# Designing a minibinder for a fimbrial-type adhesion protein

The target is a fimbrial-type adhesion domain-containing protein from Erwiniaceae.

Target sequence: MKMNKFMLAAAMTFATVSLAHAEDATPGAAAGSQGSGQLSFSGSIVDAPCSIKSESTRQDINLGAISKALLAKADGHSTPAQVNIKLENCELAKDKNGVTITFSGAANDTDDSMLGLAGNASDAGIVFVDNKGQKIKLGEASQPTKLVGSDSTLSFSAYVQQTKATPSIVPGDFTAVANFQLAYQ

Starting binder sequence: DEAQKKEIEALRKELEDAKKEKKPSSEVAKGVIKIQEAFKKADPENKKEAKKLLKEANAHQLEVLEAESQ

Predicted structure:
Amino acid sequence: MKMNKFMLAAAMTFATVSLAHAEDATPGAAAGSQGSGQLSFSGSIVDAPCSIKSESTRQDINLGAISKALLAKADGHSTPAQVNIKLENCELAKDKNGVTITFSGAANDTDDSMLGLAGNASDAGIVFVDNKGQKIKLGEASQPTKLVGSDSTLSFSAYVQQTKATPSIVPGDFTAVANFQLAYQ
Amino acid sequence: DEAQKKEIEALRKELEDAKKEKKPSSEVAKGVIKIQEAFKKADPENKKEAKKLLKEANAHQLEVLEAESQ
Repeated sequence: MKMNKFMLAAAMTFATVSLAHAEDATPGAAAGSQGSGQLSFSGSIVDAPCSIKSESTRQDINLGAISKALLAKADGHSTPAQVNIKLENCELAKDKNGVTITFSGAANDTDDSMLGLAGNASDAGIVFVDNKGQKIKLGEASQPTKLVGSDSTLSFSAYVQQTKATPSIVPGDFTAVANFQLAYQ
Repeated sequence: DEAQKKEIEALRKELEDAKKEKKPSSEVAKGVIKIQEAFKKADPENKKEAKKLLKEANAHQLEVLEAESQ
């Protein structure tokens, strides 16, 4: 095995003289022979006074490991995680510089204002709040935020909230997805 | 009312078509938003079906999004 095939390889090494010349072809002249890949591009063009920075159009928010005992308490909820939506290149009139946000998704079975959890049967849902601590009900527009300048950040928080006075809390992973929509006024 | 019922039925067909055509999560999300609006304005007789459709569409959105994140 190693003698015959490796001797042929060694012979090809001795053919480096002819390799160097027959071969003035640049190594990798064949398409992708020295490495290749694909780039896929997506995005959207919107009829809006601001652009949304690309990192804000799809975000993964980690809510951490939430204690079962914490959620089982009266008014039990997790530590809020910050959610930022970065706006850029805004061209707003000074008297039309307000923006609202609406979150959409499947509601919790008990409380329609909360986003439901997938993959977990706990009496719990996700609550959104604005930077003043006011709740943003699922499917309803927030209070307006006044935008200043060409670049602004909308700041919100999300946390897990128990939904019943005596909640059934089941340890385990959960996921959820919400969509947001901005409205300028 | 009957107009709302037909709207919800059309949105359900749109979800089923999105599944068959394997639409990306961003396109499924547009459907979820429409269903949310239909649920918000639904009469009591249509609200249960709209809510059920919203759960189905949002669950599908989540499934597609997770697959895209691999």

All structures and binding effects described here come from computation, not from experiment.

## The surface around target S104, A106 and N179

What happens when the binder takes Q36M and N58S together? Binder Q36 lies against target S104 and G139 and hydrogen-bonds to the G105 backbone. Binder N58 touches target G105 and A106 and hydrogen-bonds to the backbones of A106 and V177. The variant ranks far lower, so the starting design remains the incumbent. No reliable bound structure emerges, and lost hydrogen bonds are only a possible cause.

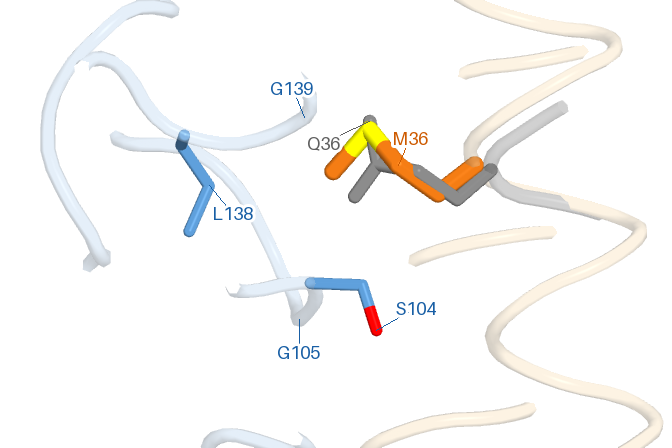
Q36M beside target S104, G105, L138 and G139, with the old side chain gray, the new one orange and target residues blue. Only one of the repeated predictions is pictured each time, with dashes for its possible hydrogen bonds; the description keeps to bonds found in a majority of the models.

What if Q36M is paired with K51R, at a lysine that forms a salt bridge with target D112? The modelled interface improves, and this variant becomes the incumbent. M36 rests on target S104, L138 and G139, while R51 keeps the salt bridge and adds a hydrogen bond to the target N108 backbone. Methionine's nonpolar surface, arginine's extra hydrogen-bond donors, or both may be responsible.

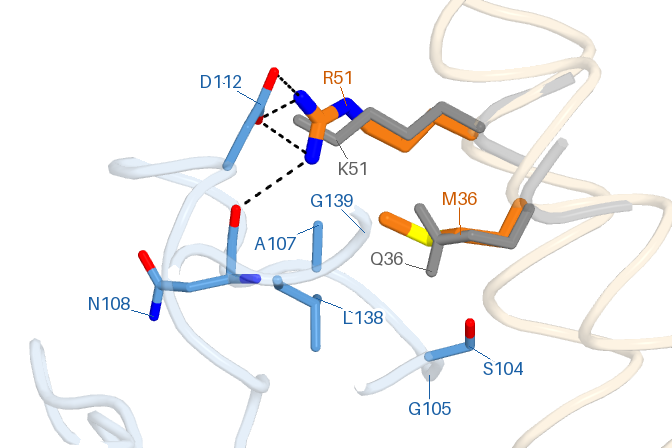
Q36M and K51R, with target S104, N108, D112, L138 and G139.

How do A29V and S69Q fare? Binder A29 only grazes target N179, as S69 does target R58. Predicted affinity is lower, and neither mutation is kept. V29 now presses against target N179, but binder I33 loses that contact, and Q69 stays peripheral. The branched valine may displace a useful neighbour.

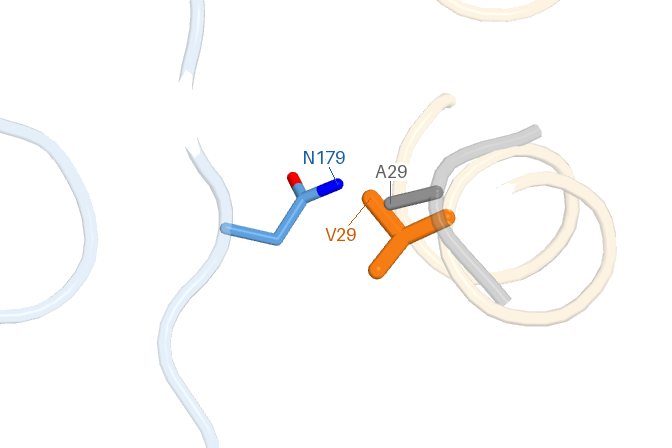
A29V next to target N179.

What about A29G, together with S25A, at a serine that hydrogen-bonds to target R58? This variant is predicted to bind better, and both mutations carry forward. A25 has no lasting target contact, G29 still skims target N179, and binder L62 gains contact with target A176. Smaller residues may let the helices settle closer, though neither mutation is tested alone.

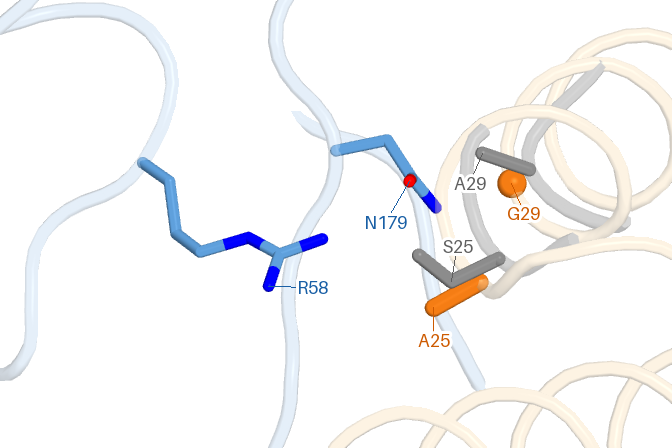
A29G and S25A, with target R58 and N179.

## The target loops at V177 and D112

Where do I33L, L62M and E68S leave the design? Binder I33 sits on target N179 and Q181, L62 covers target T175, A176 and V177, and E68 forms a salt bridge with target R58. The modelled interface deteriorates sharply, and the incumbent stays. M62 additionally reaches target A118, but L33 loses target N179 and S68 offers only a hydrogen bond. Those losses plausibly outweigh the extra reach.

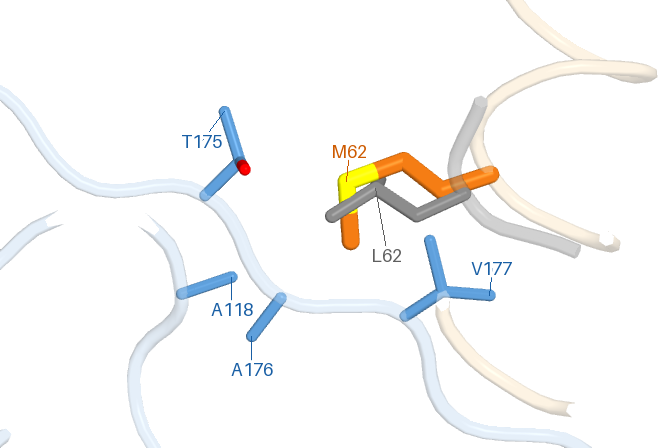
L62M among target A118, T175, A176 and V177.

What follows from M36N, R51K and Q61M? Binder M36 contacts target S104, L138 and G139, R51 pairs with target D112, and Q61 touches target V177 while hydrogen-bonding to N179. Predicted affinity is much lower, so the variant is dropped. Its placement is uncertain. It shortens a packing side chain and removes the amide at 61, and either could matter, as could the return to lysine.

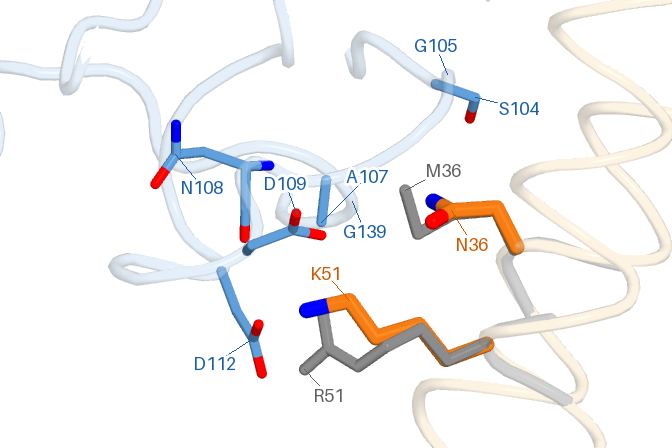
M36N and R51K laid onto the earlier design's pose, near target S104, N108, D112 and G139.

How does the binder respond to G29K and N58F? G29 sits at the fringe of target N179, and N58 bonds to the target backbone at A106 and V177. The pair is predicted to weaken binding greatly and is discarded. There is no trustworthy pose to inspect, but both replacements are larger and could crowd the interface.

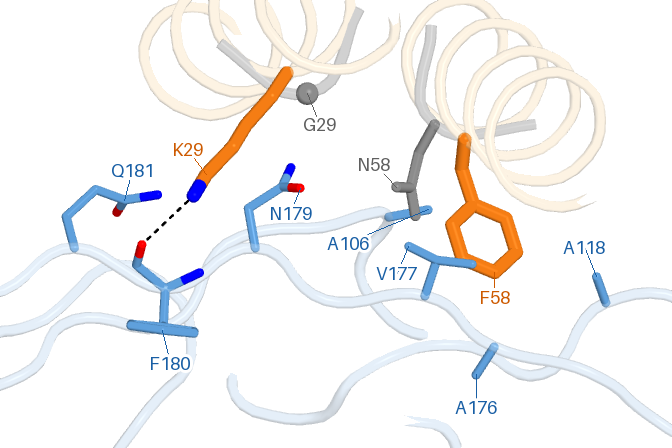
N58F and G29K, with target A106, A118, V177 and N179.

And R51H with N58W, which alter the salt-bridge partner of target D112 and that same asparagine? The variant ranks lower than the incumbent, which stays. W58 spreads onto target L115, G116, A118 and A176 but loses the A106 hydrogen bond. H51 makes no stable contact, and binder F39 loses target D112. Broader packing apparently fails to repay these losses.

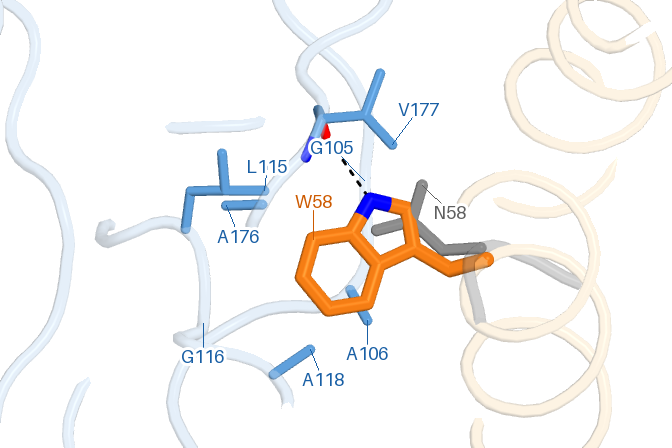
N58W amid target G105, A106, L115, G116, A118, A176 and V177.

What do K13Q and N58S do? Binder K13, on the first helix, has no regular target contact, while N58 still holds its backbone hydrogen bonds. Predicted affinity is higher, making this the incumbent. Q13 stays off the interface, and S58 touches target A106. Binder M36, F39 and K40 gain contacts with target G105, A107 and E140, respectively. A small serine may permit a closer fit, but Q36M with N58S ranks far lower in the starting background, so any benefit seems to depend on other positions.

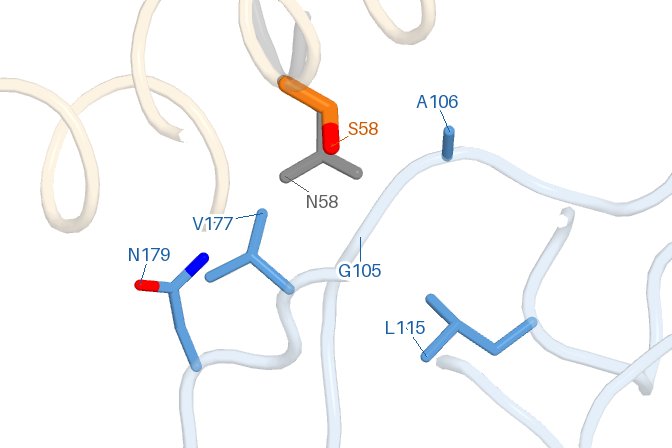
N58S near target G105, A106, L115, V177 and N179.

## The binder's second helix and its surroundings

Do A38L and E63K matter, given that neither original residue steadily touches the target? The ranking is essentially unchanged, and the incumbent is retained. Neither new side chain engages the target, which may explain the indifference, although binder M36 loses its contact with target G105.

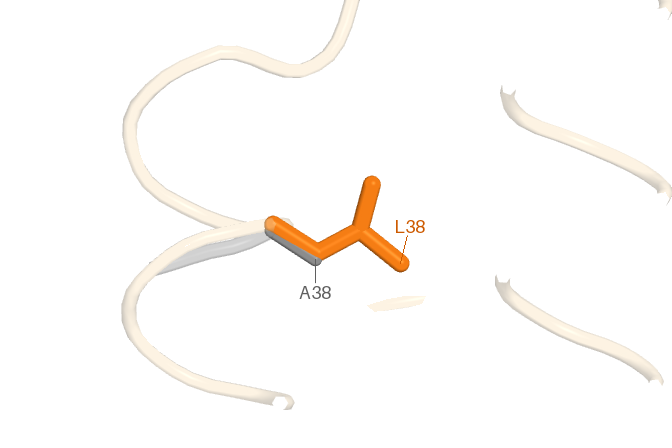
A38L, with no target residue close enough to draw.

What comes of G29E and V32Q? Binder G29 brushes target N179, and V32 lightly meets target S104, G105 and N179. The variant is predicted to bind far worse and is set aside. E29 contacts target N179, and Q32 hydrogen-bonds to target S104 and N179, yet binder I33, M36 and K40 lose target N179, G105 and E140, respectively. As with A29V, added bulk here may pry neighbours away.

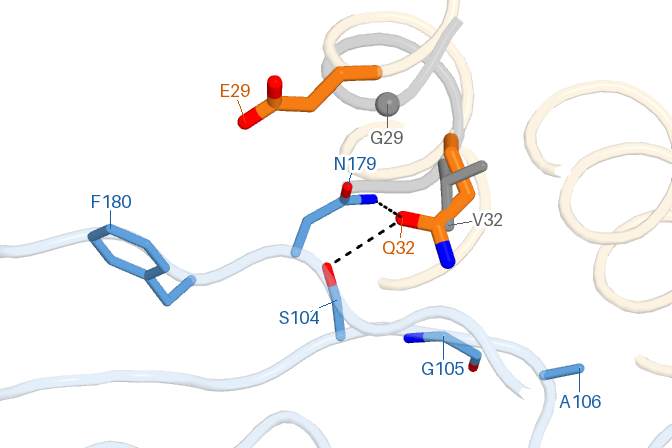
V32Q and G29E facing target S104, G105, A106, N179 and F180.

How about K22G, E37P and E66H? Binder K22 sits in a loop without steady target contact, while E37 and E66 just reach target Q181 and T175, respectively. The trio is predicted to strengthen binding and joins the incumbent. None of the new residues holds a target contact. However, binder V32 now rests on target S104, and K40 trades contact with target G139 for a hydrogen bond to the L138 backbone. Proline may reshape the helix, or losing glutamates may ease repulsion from acidic target loops, but the contacts do not settle the cause.

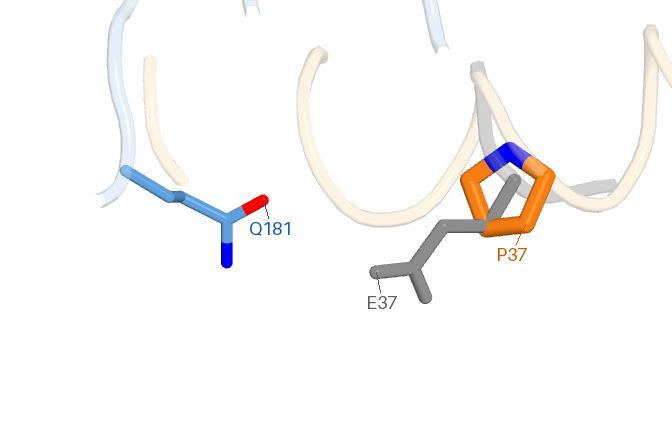
E37P beside target Q181.

## The binder's third helix and the charged contacts

What is the effect of V32S, R51W and S58L? Binder V32 touches target S104, R51 bonds to target N108 and D112, and S58 now hydrogen-bonds to the target A106 backbone. The variant ranks much lower and is not kept. Its binding mode is unresolved, but tryptophan cannot form the salt bridge, and leucine puts nonpolar bulk against polar backbone.

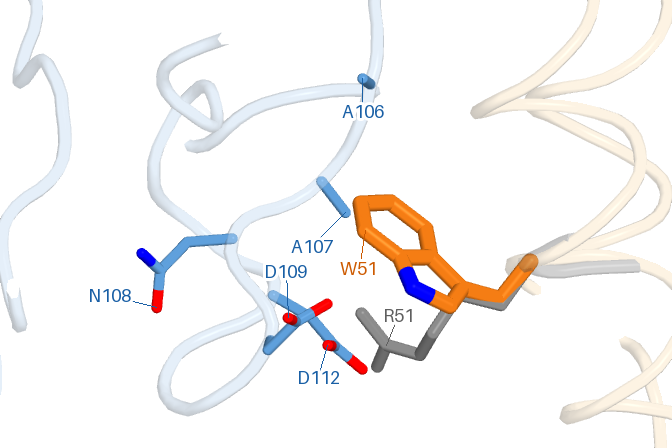
R51W superimposed on the earlier design's pose, with target A106, A107, N108, D109 and D112.

How do A25L, L54M and L65D compare with the incumbent? Binder A25 scarcely meets target R58, L54 lies on target G105 and A106, and L65 leans on target R58 and V177. Predicted affinity is far lower, and all three are dropped. No dependable complex is modelled. Aspartate might seem a match for arginine, but it probably cannot replace leucine's packing, and the other mutations may contribute too.

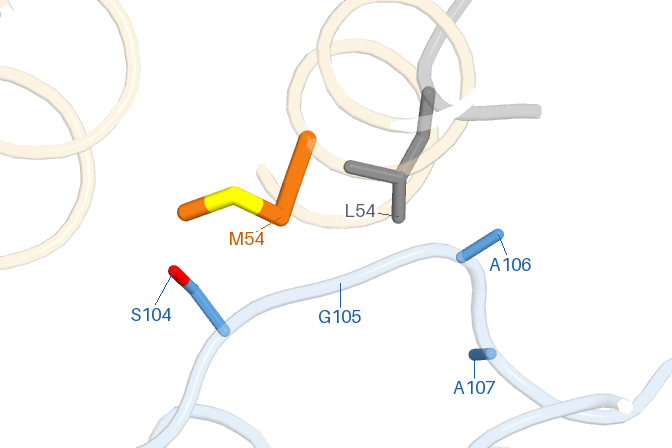
L54M against target S104, G105, A106 and A107.

What changes with K40Y and K55N? Binder K40 bonds to the target L138 backbone and forms a salt bridge with E140, while binder K55 pairs with target D109. The modelled interface deteriorates, so both lysines stay. Y40 hydrogen-bonds to target E140, and N55 to the target A107 backbone. Neutral hydrogen bonds seem a poor exchange for charge pairing with these acidic loops.

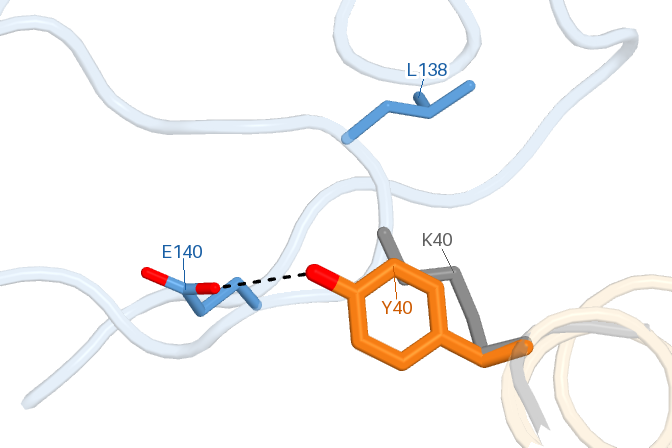
K40Y with target L138 and E140.

What results when R51W accompanies Q61V? Binder R51 engages target N108 and D112, and Q61 contacts target V177 and hydrogen-bonds to N179. This variant is predicted to bind much worse, leaving the incumbent in place. It cannot be positioned with confidence. Losing polar partners at separate sites is a plausible cause, though their shares are unknown.

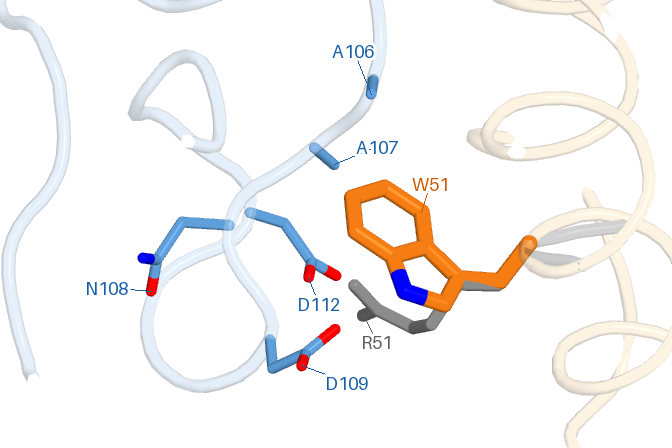
R51W overlaid on the earlier design's pose, near target A106 through D109 and D112.

Where do L62R and E68N rank? Binder L62 covers target A176 and V177, and E68 forms a salt bridge with target R58. The variant ranks far lower and is rejected. No convincing pose is found, but it would place a charge on a nonpolar patch while removing a complementary charge nearby.

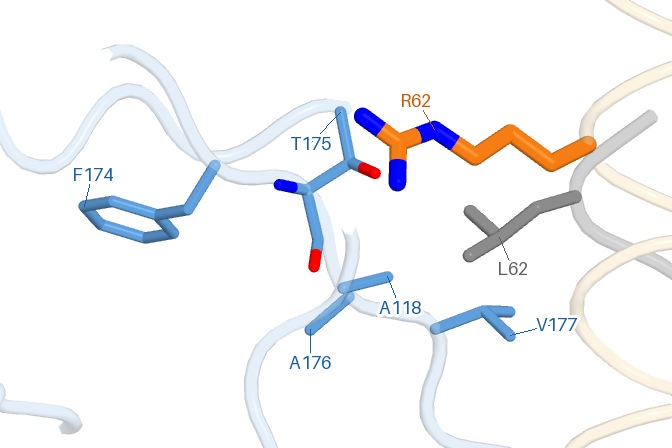
L62R placed on the earlier design's pose, with target A118, F174, T175, A176 and V177.

## What this target wants from a binder

The best design carries K13Q, K22G, S25A, A29G, Q36M, E37P, K51R, N58S and E66H. It ranks far higher than the start, and its interface is predicted with confidence.

Final binder sequence: DEAQKKEIEALRQELEDAKKEGKPASEVGKGVIKIMPAFKKADPENKKEARKLLKEASAHQLEVLHAESQ

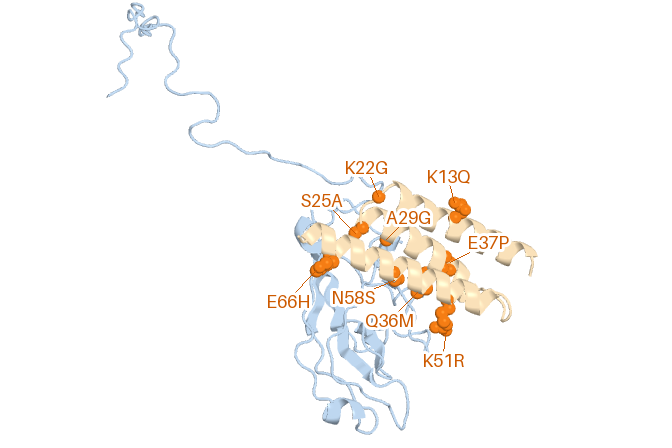
The final complex, with the target pale blue, the binder pale orange and side chains that differ from the start as orange spheres.

The predictions favor nonpolar packing from two helices. On the second, binder V32 and M36 cover target S104, M36 also reaches target L138 and G139, I33 lies on target N179 and Q181, and F39 meets target A107 and D112. On the third, binder L54 covers target G105 and A106, while L62 and L65 flank target V177.

They also favor complementary charges: binder K40, R51 and K55 opposite target E140, D112 and D109, and binder E68 opposite target R58. Binder Q61 offers an amide to target N179, and position 58 appears to suit a small polar residue beside the target A106 backbone, with serine's value depending on context.

The predictions disfavor bulk at binder positions 29 and 58, charges in place of L62 or L65, and neutral replacements for salt-bridge partners, even when new contacts appear. Because every variant combines mutations, these preferences for individual positions remain inferences.